The target is a DksA C4-type domain-containing protein.

Target sequence: MRKLSFWTLDEGQQIRAINEAADELDRLQSHNSFMQQQVDALRRQVDSQRSEIGQLKAAMQAVCDLLVDLDLVEEEALGYRIDAAIAEAAAEAASAASPAAASPSPFGPPAPAPSLVANEAICSRCRREVPARDITFTDRGPVCESCLPAQAFESGE

Starting minibinder: SRRNTREATLRTIKENLAIAKRRLREAEALLPASGSEENVRTLRIRIKILKVFIEIVEKAIANS

The predicted pose of the binder on its target:
Amino acid sequence: MRKLSFWTLDEGQQIRAINEAADELDRLQSHNSFMQQQVDALRRQVDSQRSEIGQLKAAMQAVCDLLVDLDLVEEEALGYRIDAAIAEAAAEAASAASPAAASPSPFGPPAPAPSLVANEAICSRCRREVPARDITFTDRGPVCESCLPAQAFESGE
Amino acid sequence: SRRNTREATLRTIKENLAIAKRRLREAEALLPASGSEENVRTLRIRIKILKVFIEIVEKAIANS
């Protein structure tokens, strides 16, 4: 019944509907651009963390090699202590997580934060994580349902 | 000189020890502020390994 009413729109209503669709496309393009900026920022953060972890691993290995070269430690004893510490840390991580969880790598890349890749988004007004379906994208950014009335009130200024 | 090389090597080890101690303090400071359970677990593992590494290096320097 109601789906047939759009076939009877007059020319003024059709122009208004086109303008509303154009406005919605502009909002979607702005949101897409914002999300692209967030993805780029996260990628840069991950790359920086990977570089820092790699530098730390190389420095620790270099110091371990120097200690062995100076005869300050025995290579087998050093390796045993380091391997035992890694195994103990991994066992503690596995016991705190689900039994089916994969073993973590202490020097691998950190897991990405789930909030920006998952079905949740952060409200720009209250900074709460809410389901993405509950976020309304405005010209001032994403806002949750609780903040929408306040957003409309502020835009009156 | 071999003695100069040993002293330069020990200086390098001590410099890297100071860096490791700074990294440990940074990781410990981030732990309370981390909101992700996965990040907390990763930080705790990193902290434990850094503490063991620092202990080994400090003991080796003290015996040198």
């Amino acid at each position: 019944m109601r789906k047939l009413s759009f076939w009877t729109l007059d020319e003024g209503q059709q122009i208004r509907a086109i303008n509303e669709a154009a406005d919605e496309l502009d909002r979607l393009q702005s949101h897409n651009s914002f999300m692209q900026q967030q993805v780029d920022a996260l990628r840069r953060q991950v790359d920086s963390q990977r570089s820092e972890i790699g530098q730390l691993k190389a420095a620790m290995q270099a110091v371990c090699d120097l200690l062995v070269d100076l005869d300050l430690v025995e290579e087998e004893a050093l390796g045993y202590r380091i391997d035992a510490a890694i195994a103990e840390a991994a066992a503690e991580a596995a016991s705190a997580a689900s039994p089916a969880a994969a073993s973590p790598s202490p020097f691998g890349p950190p897991a990405p934060a789930p909030s920006l890749v998952a079905n949740e988004a952060i409200c720009s007004r209250c900074r709460r994580e809410v389901p993405a379906r509950d976020i309304t994208f405005t010209d001032r950014g994403p806002v949750c349902e609780s903040c929408l009335p306040a957003q409309a009130f502020e835009s009156g200024e | 000189s071999r003695r100069n090389t040993r002293e330069a090597t020990l200086r390098t080890i001590k410099e890297n020890l100071a860096i490791a101690k700074r990294r440990l303090r940074e990781a410990e400071a981030l732990l309370p502020a981390s909101g992700s359970e996965e990040n907390v677990r990763t930080l705790r593992i990193r902290i434990k390994i850094l503490k063991v590494f620092i202990e080994i290096v400090e003991k080796a320097i003290a015996n040198s």

Every structure and outcome here comes from a model's prediction, not from an experiment.

## Round 1: Leu50→Lys

Does Leu50→Lys make this design a weaker binder? Yes, it is predicted to be far weaker. Leu50, on the binder's second helix, rests against the target's Leu56, and with lysine no reliable binding mode emerges. Placing a charge against that greasy surface is probably costly. The starting design remains our template, the best so far.

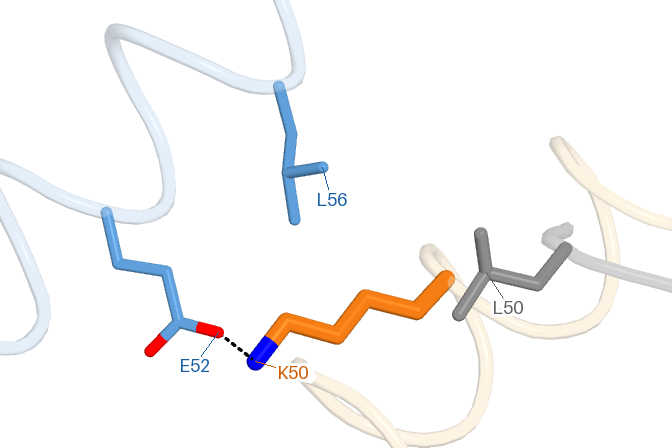
Leu50→Lys, with the old side chain in gray, the new one in orange, and the target's Glu52 and Leu56 in blue. Each close-up shows one of several predicted models, with close polar atoms joined by dashes; the description keeps to bonds found in a majority of the models.

## Round 2: Ile45→Ala

Does Ile45→Ala strengthen binding? Yes, predicted binding improves. On the second helix, isoleucine contacts the target's Ala89, Ala93 and Pro106, whereas alanine only grazes Ala89. Lost contacts don't explain a gain, though a smaller side chain may let the helix settle more comfortably. Ala45 joins the template.

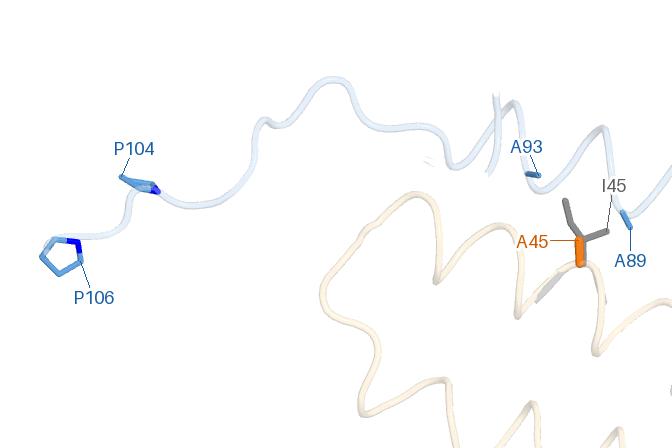
Ile45→Ala beside the target's Ala89, Ala93, Pro104 and Pro106.

## Round 3: Ser34→Glu

Is Ser34→Glu a gain or a loss for binding? Seemingly neither: the prediction is a wash. Neither side chain keeps in touch with the target from this binder loop. Small changes elsewhere, such as the binder's Thr12 meeting the target's Leu66, bring no net benefit, so the template keeps serine.

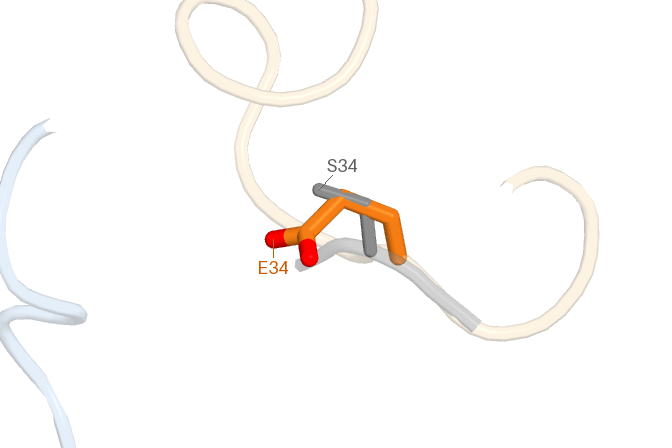
Ser34→Glu, with no target residue near enough to draw.

## Round 4: Glu55→Ile

Does Glu55→Ile make a better or a worse binder? A far worse one, the model predicts. Glu55, on the second helix, forms a salt bridge with the target's Arg81. Isoleucine cannot pair with that charge, which may be why the variant has no convincing fit. Glutamate stays.

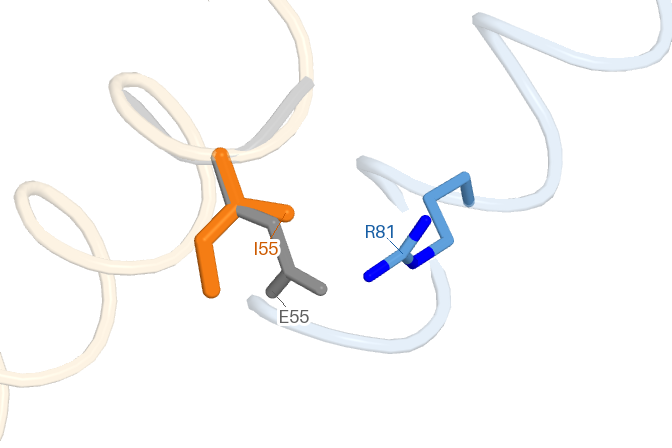
Glu55→Ile near the target's Arg81, with the variant laid onto the earlier design's pose.

## Round 5: Lys48→Glu

Does Lys48→Glu weaken binding? Yes, predicted binding falls sharply. From the second helix, Lys48 lies against the target's Glu88, Ala89 and Glu92, forming salt bridges with both glutamates. Reversing its charge likely turns attraction into repulsion, and the model can no longer place the binder with confidence. The template keeps lysine.

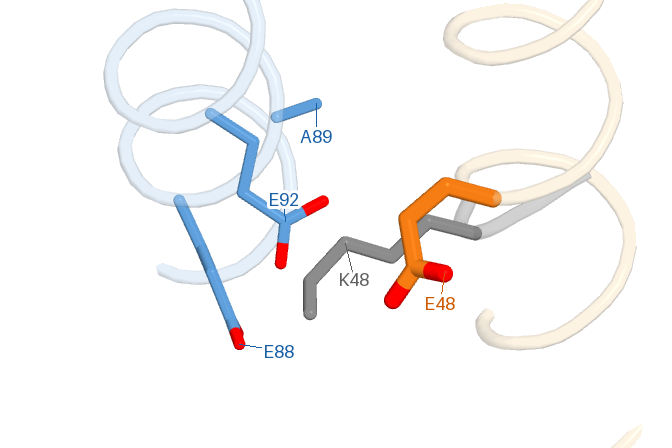
Lys48→Glu facing the target's Glu88, Ala89 and Glu92.

## Round 6: Ile13→Met

Does Ile13→Met strengthen binding? No, modelled binding gets much weaker. Ile13, on the first helix, nestles among the target's Val63, Leu66 and Leu67. Methionine is also hydrophobic, but it is longer and more flexible, and it yields no dependable complex. Shape seems to matter here, and the mutation is dropped.

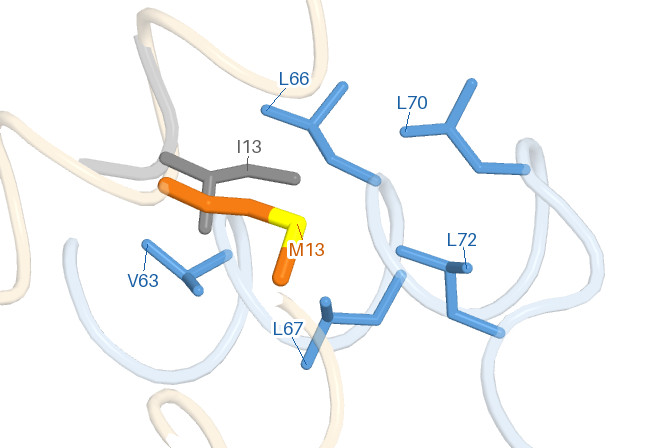
Ile13→Met among the target's Val63, Leu66, Leu67, Leu70 and Leu72, with the variant laid onto the earlier design's pose.

## Round 7: Arg46→Gln

Is Arg46→Gln a gain or a loss? A gain, by the model's reckoning. Arginine on the second helix leans on the target's Ile53, while glutamine hydrogen-bonds to the target backbone at Pro106 and touches neighbouring Phe107. A shorter, neutral side chain that can still hydrogen-bond may suit these largely nonpolar surroundings.

The first helix adjusts too: the binder's Asn16 and Ile19 meet the target's Ala59, while its Arg6 loses its hold on the target's Leu70. The template now carries Ala45 and Gln46.

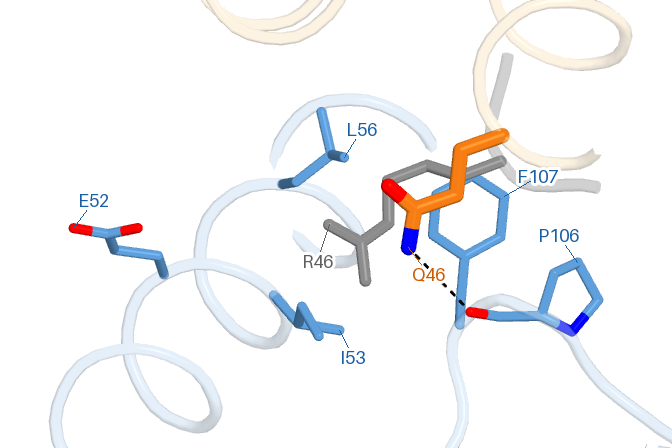
Arg46→Gln with the target's Glu52, Ile53, Leu56, Pro106 and Phe107.

## Round 8: Ala20→Thr

Does Ala20→Thr make the binder better or worse? Neither, as predicted binding stays comparable. Alanine on the first helix just brushes the target's Leu56, and threonine adds only a glancing touch on the target's Met60. That seems too little to matter, and alanine stays.

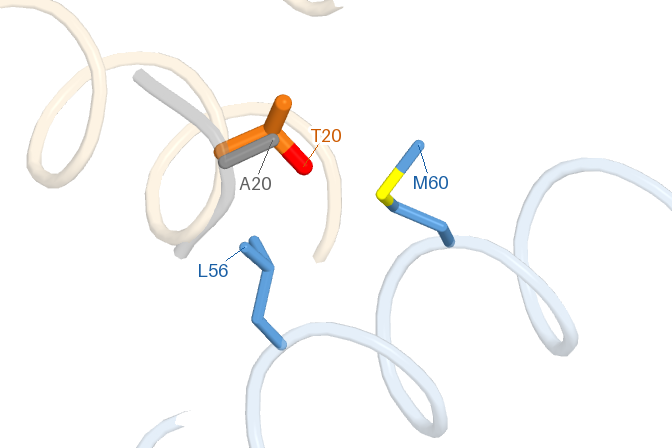
Ala20→Thr near the target's Leu56 and Met60.

## Round 9: Ser34→Glu

Does Ser34→Glu weaken binding now that the template carries Gln46? No, computed binding is essentially unchanged. The loop position still makes no lasting contact with the target, so the added charge presumably has no partner. The mutation is set aside.

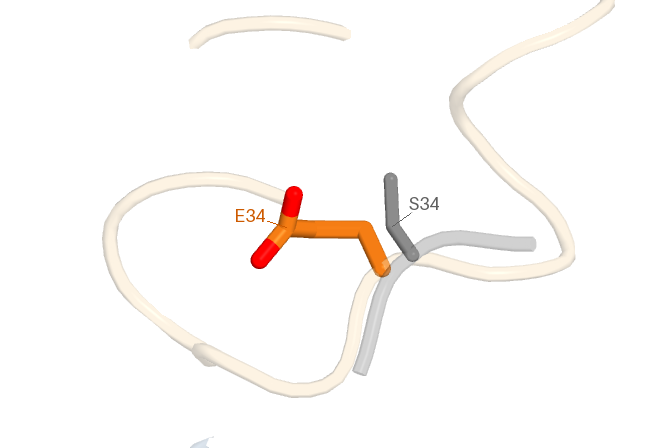
Ser34→Glu, with no target residue within drawing range.

## Round 10: Ile13→Thr

Does Ile13→Thr strengthen binding? No, binding is expected to be far weaker, and no trustworthy arrangement appears. Threonine branches like isoleucine but is smaller and carries a hydroxyl, probably a poor match for the target's oily Val63, Leu66 and Leu67. Isoleucine stays.

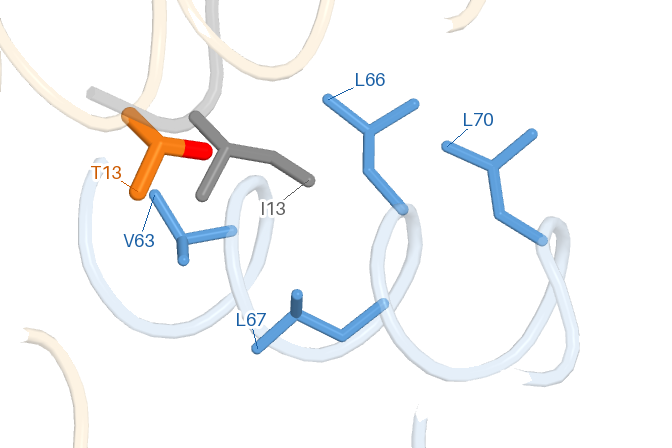
Ile13→Thr beside the target's Val63, Leu66, Leu67 and Leu70.

## Round 11: Arg23→Leu

Is Arg23→Leu a gain or a loss? A large predicted loss. Both side chains reach from the first helix to the target's Leu56, so that contact doesn't explain it. Elsewhere, the binder's Asn16 and Ile19 leave the target's Ala59, its Val57 leaves the target's Leu67, and its Lys59 approaches the target's like-charged Arg81.

In the starting design Arg23 forms a salt bridge with the target's Glu52. The current template lacks that bridge, but the positive charge may still help. Arginine is retained.

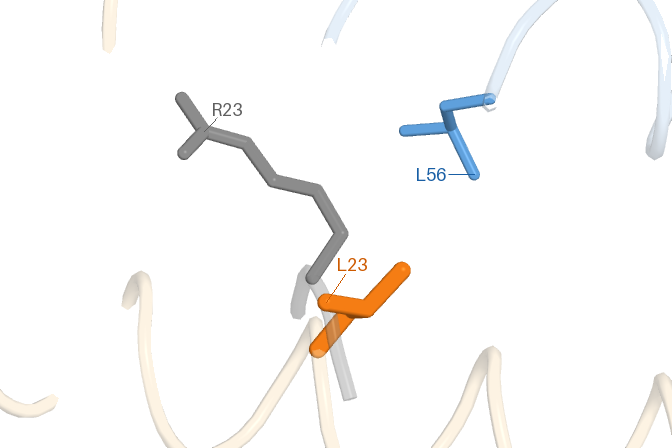
Arg23→Leu against the target's Leu56.

## Round 12: Phe53→Leu

Does Phe53→Leu give a better or a worse binder? Neither, according to the model. On the second helix, phenylalanine contacts the target's Met60, Val63 and Cys64, and leucine trades Val63 for Ile82. The binder shifts, losing some first-helix packing but gaining hydrogen bonds to the target's Gln55 and Leu70 backbone. These changes apparently cancel, and Phe53 stays.

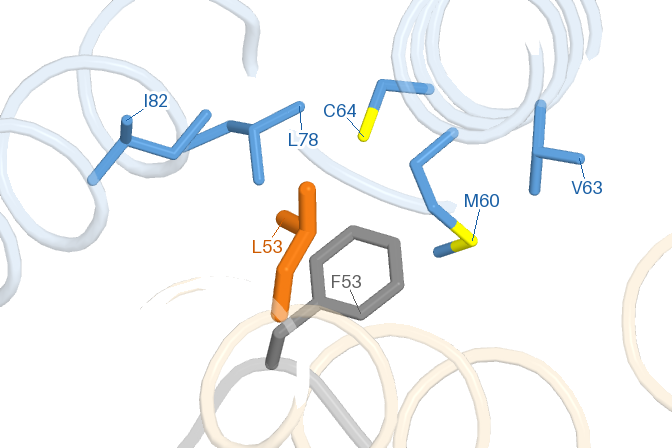
Phe53→Leu among the target's Met60, Val63, Cys64, Leu78 and Ile82.

## Round 13: Ile13→Lys

Does Ile13→Lys make a weaker binder? Yes, a much weaker one in the prediction, with no clear way to dock. Lysine would bring a charge into the target's Val63, Leu66 and Leu67 patch. Together with methionine and threonine, it suggests that this site needs both isoleucine's shape and its hydrophobicity. The template is unchanged.

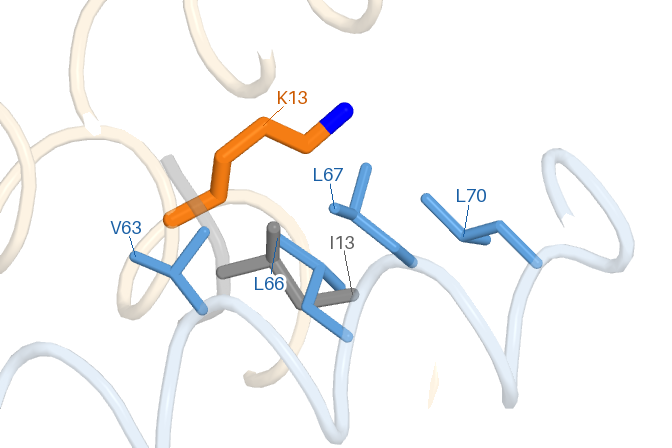
Ile13→Lys near the target's Val63, Leu66, Leu67 and Leu70.

## Round 14: Ala20→Pro

Is Ala20→Pro a gain or a loss? Seemingly a wash in predicted binding. Proline presses on the target's Leu56, which alanine only skims, while other contacts come and go. Proline also tends to strain a helix, which might offset the closer packing. The template keeps alanine.

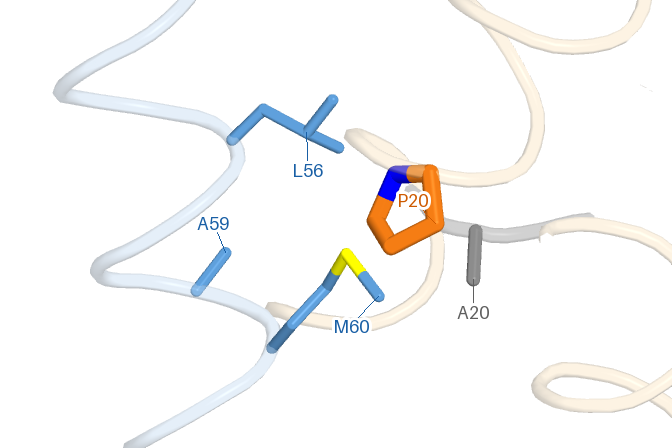
Ala20→Pro beside the target's Leu56, Ala59 and Met60.

## Round 15: Arg6→Met

Does Arg6→Met make a better or a worse binder? A better one, the model predicts. Near the start of the first helix, arginine hardly reaches the target's Leu70 and Leu72, whereas methionine settles onto Leu72. A nonpolar side chain plausibly suits these leucines better.

The binder also repositions. Its Arg2 and Thr5 take over from Thr9 and Leu10 at the target's Leu70, and its Asn16 reaches the target's Leu56, so the benefit may extend beyond the methionine's own contact. Met6 joins the template.

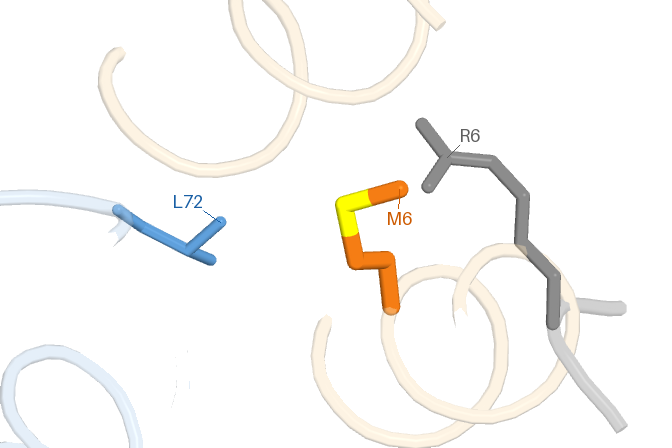
Arg6→Met at the target's Leu72, with the old binder laid onto the new pose.

## Round 16: Ala60→Lys

Does Ala60→Lys weaken binding? No, predicted binding holds about steady. Late in the second helix, either residue touches the target's Leu72. Lysine can probably make that contact while leaving its charged tip in water. Alanine stays.

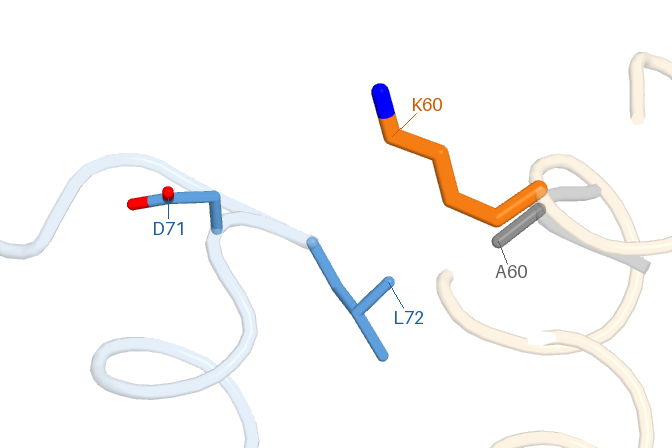
Ala60→Lys next to the target's Asp71 and Leu72.

## Round 17: Gln46→Arg

Does Gln46→Arg strengthen binding? No, modelled binding gets far weaker. In the repositioned template, glutamine hydrogen-bonds to the backbone of the target's Ile53 and lies against its Leu56 and Met60. Arginine manages only packing against Ile53, and the binder shifts, pulling its Met6 from the target's Leu72 onto Leu70. As in round 7, the shorter, neutral residue seems the better fit, and glutamine stays.

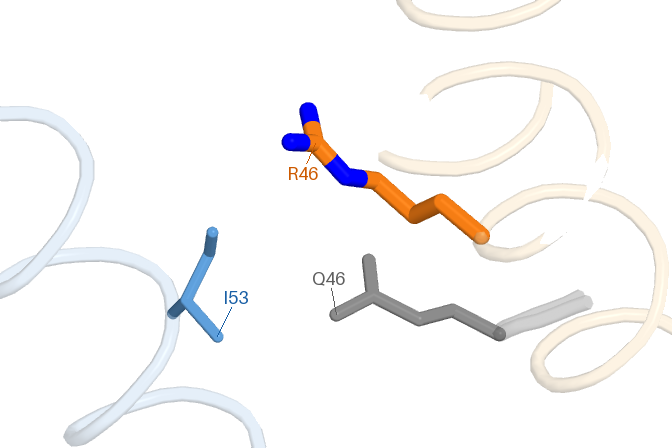
Gln46→Arg by the target's Ile53, with the old binder laid onto the new pose.

## What this target wants

The best design combines Arg6→Met, Ile45→Ala and Arg46→Gln. It is predicted to bind far better than the starting design, with a confidently modelled interface.

Final sequence: SRRNTMEATLRTIKENLAIAKRRLREAEALLPASGSEENVRTLRAQIKILKVFIEIVEKAIANS

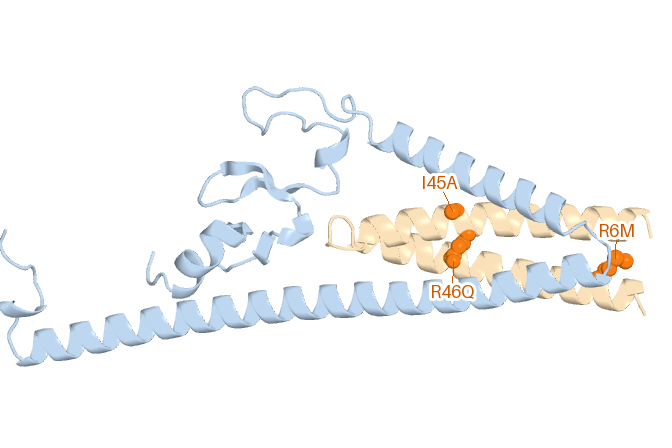
The final complex, with the target in pale blue, the binder in pale orange, and the side chains that differ from the start as orange spheres.

The predictions favor a hydrophobic centre flanked by matched charges. In the centre, the binder's Ile13 meets the target's Val63, and its Leu50 meets the target's Met60. The binder's Phe53 reaches both and their nonpolar neighbours, though leucine does comparably in an earlier template. On the flanks, the binder's Lys48 pairs with the target's Glu88 and Glu92, its Glu55 with the target's Arg81, and its Arg23 with the target's Glu52.

The model also prefers nonpolar methionine at binder position 6, small alanine at 45 and neutral, hydrogen-bonding glutamine at 46. Binder positions 20, 34 and 60 tolerate the mutations tried without gaining from them.

The changes predicted to cost most are putting a charge at binder position 13 or 50, reshaping Ile13, removing or reversing the flanking charges, and returning arginine to position 46.